User: The target is a DUF3168 domain-containing protein from Streptomyces.

Target sequence: MDGRVVALGTQATIISGTARSCGLGAIPLSTATPTGAALPYTVLYDLGQIPSGAPFGDPASEAAVLVQVTSYASTADIALATADKVRRAFLQRNAADTDWAFPITLTGYKVIGRESDREDGLGLSGSNYSYVQRFKLHVSTSS

Starting nanobody, numbered sequentially along its chain: EVQLVESGGGLVQAGGSLRLSCVASGIPDIYTELAWYRQPPGNERDWVATIDYSETFYADSVKGRFTVSRDNAKNTLYLQMNSLEPEDTATYYCWDFSRQIWGQGTLVTVSS

Computed backbone of the complex, before any changes:
């Protein structure tokens, strides 16, 4: 499946759920702050895809997509709060419990499942705190 | 019960300005992180701007043109929109992170 579609669609969901900037494989850029976006922010990393075709009756193949989201903040408390927003962006259900609270739209694909893969917790990155989370998306290539 | 009500939307020409308001009923409890989102016709809801205590954050597409602010005495969130472009046409929503609620939305149409 198209890795660009996965990265851009997932990035959009993280931006929506955190209401903060999200970079792709690097700190998010801003023309107003040439040294980078204001903290807190997130960085999304695509960790790869594993095809997992559905058994009988499914006309399209499935894939598991692994993504890492690293939250950066000036304090540990803000890093934890940012990571909680990331977790909610991927895993929170809507109030009616009928769907996910934040859609993940991958043009030409269907997200059929979401789960936490692991969380590595708080760390230090230079003078900033970081929080590393990995998520797994189950994606169908049928339309 | 807390409710968010947006107002101030309307029709404006490109290059014009508009100020949106979002009034929150009830008294903010502890932490009132508030944000503006917009949903262009036929598209998903996009983040626009956030105010968290005294700090403000903006999407790249609006930075330098939009200013988010609030009046805590009135429980009101504002979005000042300048140098409007047709691409800014959308329904604008406010969002309360603590209470996890949306407003009803206010439509902004920017004509060329």

Reply: Every structure here, and every gain, loss or tie, is a computational estimate rather than a measurement.

User: Any binding benefit from D52E, F57L and Q100Y? In the binder's CDR2, D52 forms a salt bridge with target R20, and F57 rests against R20 and P40. In CDR3, Q100 hydrogen-bonds to target Q92.

Reply: Yes, a predicted benefit, so this becomes the running best. E52 pairs with both target R20 and K85, probably through its longer reach, although binder E33 loses R20. L57 adds target A38, and Y100 lies against target R88. No single change can take the credit.

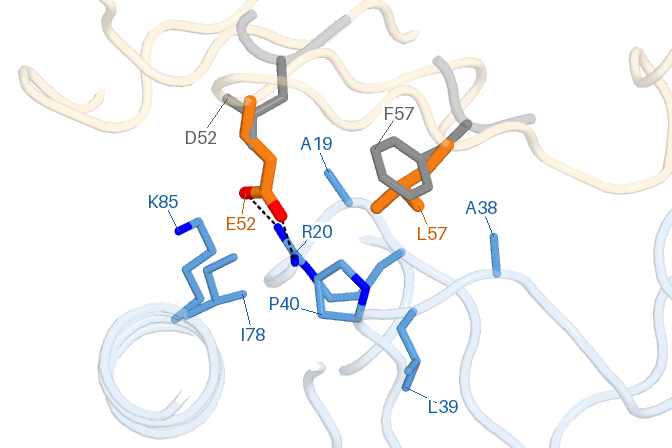
F57L and D52E near target R20, P40 and K85, with old side chains gray, new ones orange and target residues blue. The close-ups each come from a single predicted structure, whose polar contacts are dashed; some don't hold up in repeat predictions, and the text doesn't count them.

User: Weaker or stronger: the binder with L57T, F97N and Y100N? L57 contacts target R20, A38 and P40, CDR3's F97 contacts T18, A19 and K85, and Y100 contacts R88.

Reply: Much weaker, by prediction, and the changes are dropped. The binder has no reliable placement. Small polar side chains probably cannot replace so much nonpolar surface.

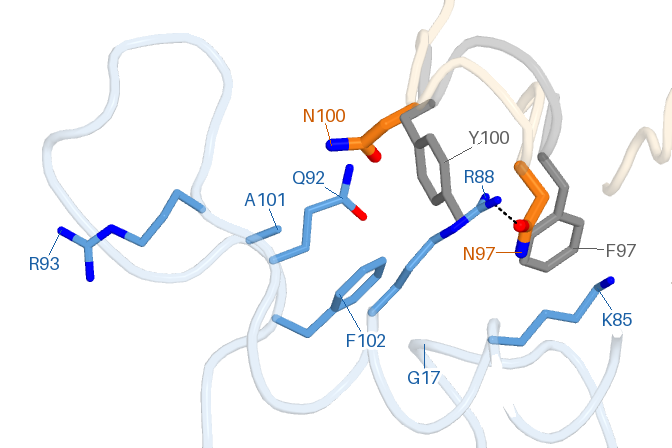
F97N and Y100N with target K85, R88, Q92 and F102.

User: Say whether Y58R, F97L and Y100R raise binding. Y58 in CDR2 only grazes target S21, while F97 and Y100 have the contacts just described.

Reply: They don't; they sharply lower predicted binding, so the running best stands. The binding geometry is uncertain. Losing aromatic rings may hurt, as may bringing positive charge toward target R88.

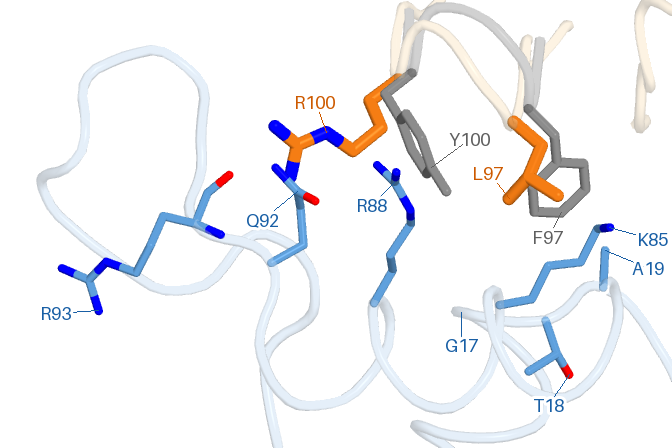
F97L and Y100R, overlaid on the earlier pose, near target A19, K85 and R88.

User: Any benefit from E33D and E55N? E33 in CDR1 forms a salt bridge with target K85, and E55 in CDR2 brushes target L39.

Reply: Yes, a computed benefit, and both join the running best. D33 keeps the bridge and also nestles against K85, while N55 only skims target P40 and I78. The shorter acid may fit the lysine more snugly, but neither change is tested alone.

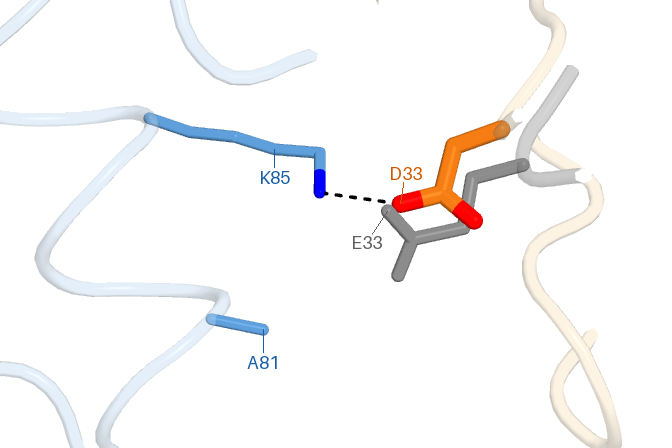
E33D beside target A81 and K85.

User: Weaker or stronger with L57V and Y100Q? In the running best, L57 touches target R20 and P40, and Y100 spreads across R88, Q92 and F102.

Reply: Far weaker in the prediction, so neither stays. V57 makes no lasting contact, and Q100 keeps only R88. Valine is probably too short, and glutamine lacks the ring's broad face.

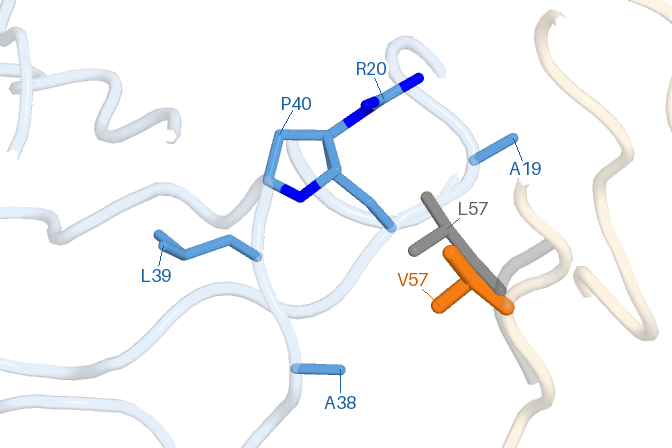
L57V near target R20, A38 and P40.

User: Say whether T50V and F97L raise binding. T50 in CDR2 touches target A19 and hydrogen-bonds to its backbone, and F97 sits against T18, A19 and K85.

Reply: They don't; modelled binding falls steeply, and both are discarded. No dependable pose emerges. Valine lacks threonine's hydroxyl and leucine lacks the flat ring, so either loss could matter.

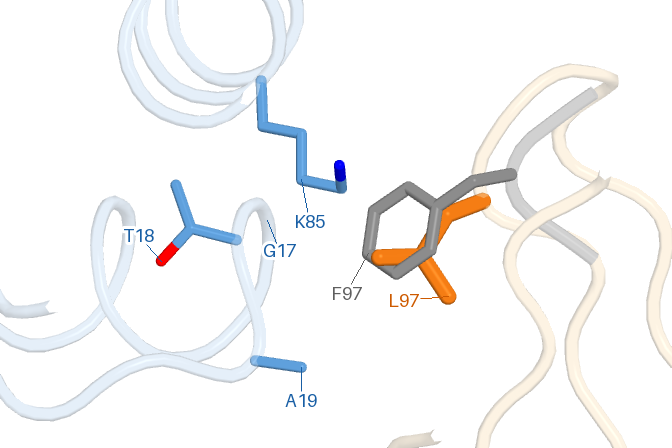
F97L with target G17, T18, A19 and K85.

User: Any benefit from D33Y, L57D and F97L? D33 pairs with target K85, L57 leans on R20 and P40, and F97 covers T18, A19 and K85.

Reply: None. They're a large predicted liability and are left behind. The model cannot place the binder with confidence. Removing K85's charge partner, putting an acid beside P40 and losing the ring are all plausible causes.

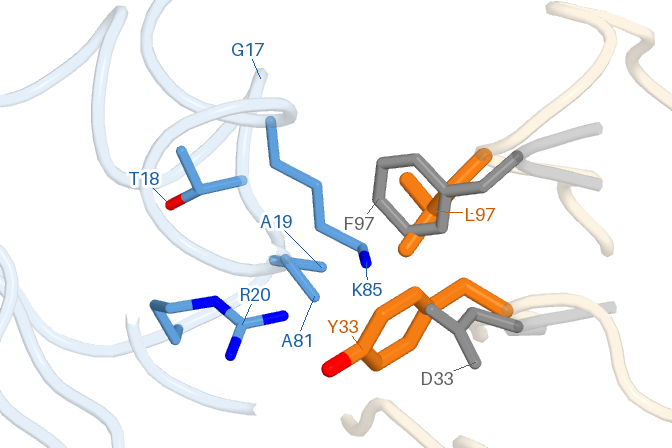
D33Y and F97L, overlaid on the earlier pose, near target A19, R20 and K85.

User: Weaker or stronger with E52D, N55G and F97W? E52 currently bridges to target R20, N55 skims P40 and I78, and F97 is as before.

Reply: Much weaker, as computed, so the running best holds. The binder shifts position. D52 keeps R20, G55 has no stable contact, and W97 touches T18 and K85 but loses A19. The larger ring may fit poorly, though the other changes could be responsible.

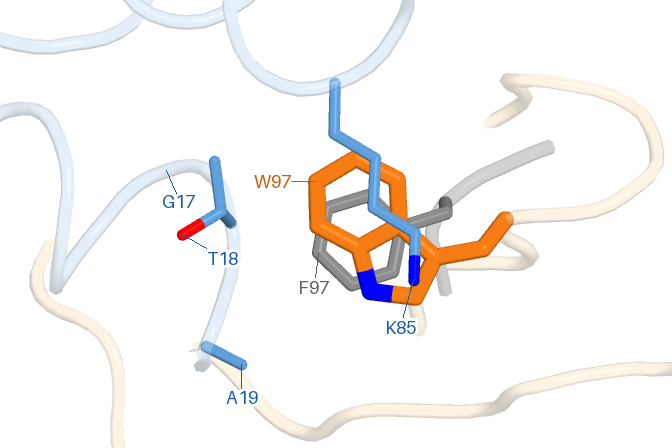
F97W beside target T18, A19 and K85.

User: Say whether E52D alone raises binding. E52 has that salt bridge with target R20.

Reply: It doesn't; it greatly lowers predicted binding, and E52 stays. D52 still bridges to R20, so the contacts don't explain the drop. Glutamate's extra methylene may allow better geometry between R20 and K85. This also means the previous design's loss cannot be pinned on W97.

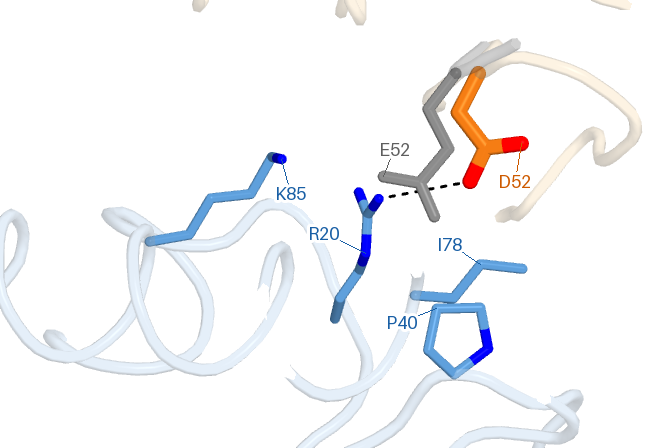
E52D with target R20, P40, I78 and K85.

User: Any benefit from T50N? T50 rests on target A19 and hydrogen-bonds to its backbone.

Reply: No benefit and no harm is predicted, so T50 remains. N50 hardly reaches A19, binder W47 loses its own hydrogen bond to that backbone, and D33 fits less closely against K85. Meanwhile, F97 gains target G17 and Y100 gains target A101, which may compensate.

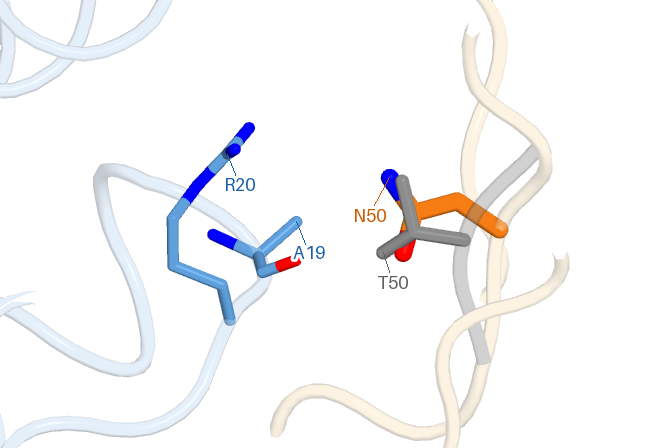
T50N next to target A19 and R20.

User: Weaker or stronger with P28T in CDR1, plus Y53G and S54D in CDR2? None of the old residues touches the target consistently.

Reply: Stronger, by prediction, and all three enter the running best. The new residues make no lasting contact either, so the contacts offer no explanation. Altered loop shape or added negative charge might help indirectly.

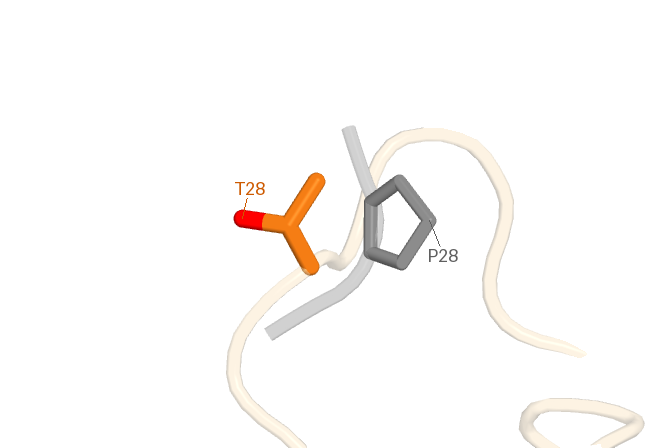
P28T, with no target residue near enough to draw.

User: Say whether W95F raises binding. W95 in CDR3 lies against target F102.

Reply: It does in the prediction, making this the running best. F95 keeps the F102 contact, and binder F97 gains a hydrogen bond from its backbone to target R88. The smaller ring may let CDR3 settle more favorably.

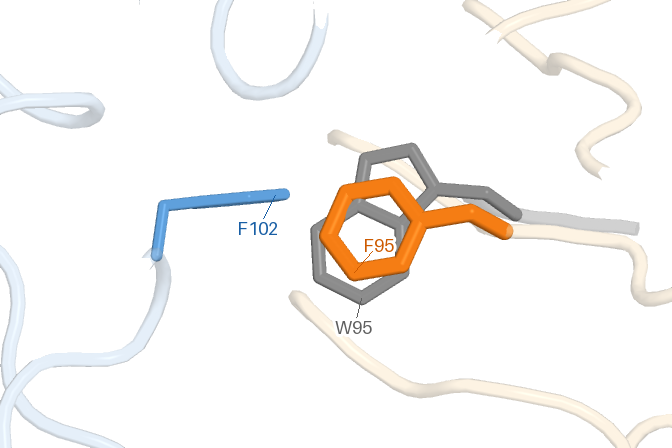
W95F beside target F102.

User: Any benefit from D33W, T50F and F97L? D33 pairs with target K85, T50 bonds to A19's backbone, and F97 touches A19 and K85 while its backbone bonds to R88.

Reply: None. They're a severe computed liability and aren't kept. The pose is unresolved. Bulky rings replacing small polar residues may crowd the interface and remove bonds, and F97's ring is gone too.

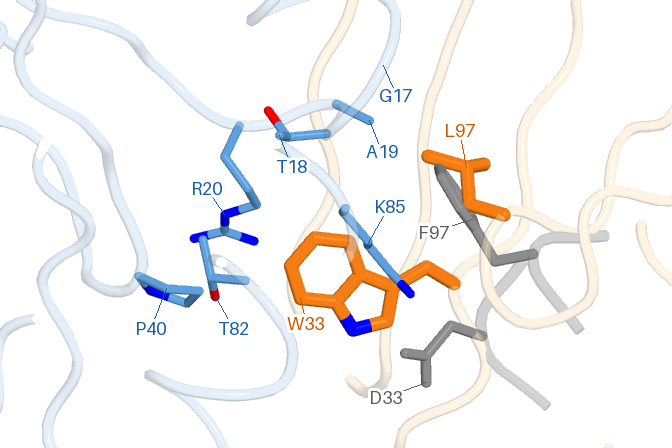
F97L and D33W near target A19, R20 and K85.

User: Weaker or stronger with D33I, E52D and F97Y? D33 pairs with target K85, E52 now bridges both R20 and K85, and F97 is unchanged.

Reply: Far weaker, as modelled, so the running best stays. No trustworthy placement appears. Isoleucine cannot pair with K85, and E52D is already costly alone, so this says little about tyrosine at 97.

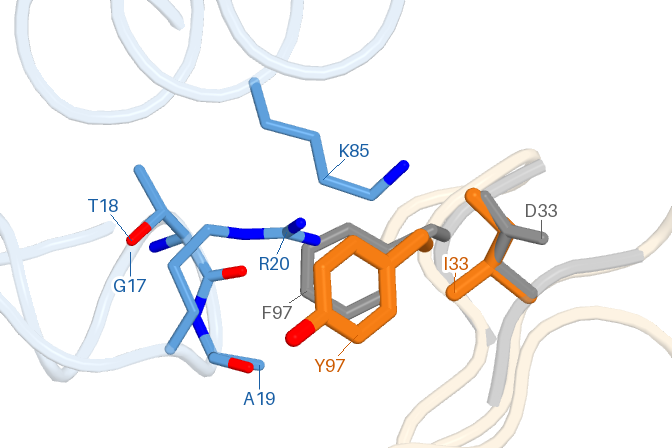
F97Y and D33I, overlaid on the earlier pose, near target A19, R20 and K85.

User: Say whether Y31D, E52D and F97W raise binding. Y31 in CDR1 has no regular target contact, E52 bridges R20 and K85, and F97 contacts A19, K85 and R88.

Reply: They don't; predicted binding drops heavily, and they are set aside. D31 stays out of contact, and D52 reaches only R20. W97 touches target G17, T18, A19 and K85 but lacks the R88 bond. Binder D33 gains a bridge to R20 while loosening against K85, and T50 loosens against A19. The shortened acid at 52 may be enough to account for the loss.

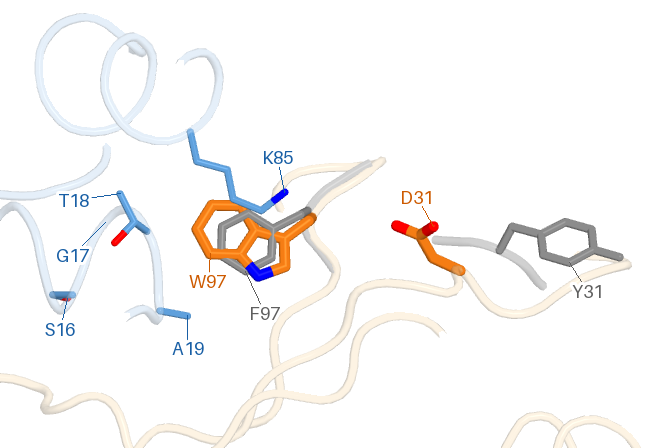
F97W and Y31D with target G17, T18, A19 and K85.

User: Which design is best overall?

Reply: The one completed by W95F, which also carries P28T, E33D, D52E, Y53G, S54D, E55N, F57L and Q100Y. It is predicted to bind far better than the start, with a confidently modelled interface.

Its sequence: EVQLVESGGGLVQAGGSLRLSCVASGITDIYTDLAWYRQPPGNERDWVATIEGDNTLYADSVKGRFTVSRDNAKNTLYLQMNSLEPEDTATYYCFDFSRYIWGQGTLVTVSS

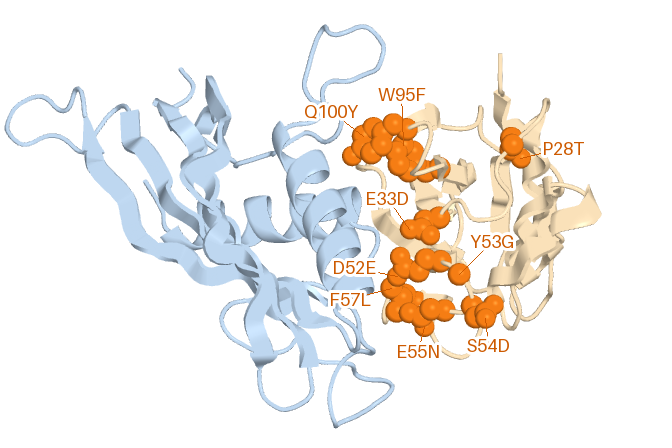
The whole final complex, with the target pale blue, the binder pale orange and side chains differing from the start as orange spheres.

User: What does this target want from a binder?

Reply: The predictions favor acids of suitable length facing target R20 and K85: glutamate at binder 52 and, less certainly, aspartate at 33. They also favor nonpolar cover, with binder L57 against target R20 and P40, F97 against A19 and K85, and Y100 across R88, Q92, A101 and F102. At binder 95, phenylalanine does better than tryptophan against target F102. Position 50, beside target A19, accepts threonine or asparagine.

The binder's framework contributes too, though it is never varied. Y37 meets target S16, W47 covers I15, A19 and R20, E44 bonds to T105, D60 and K63 engage the S30 to A32 loop, and W102 touches F102.

The clearest thing to avoid is shortening E52 to aspartate. The predictions also disfavor designs that replace F97 or Y100, shrink L57, remove the acid at 33 or make position 50 hydrophobic, although those changes only ever appear alongside others.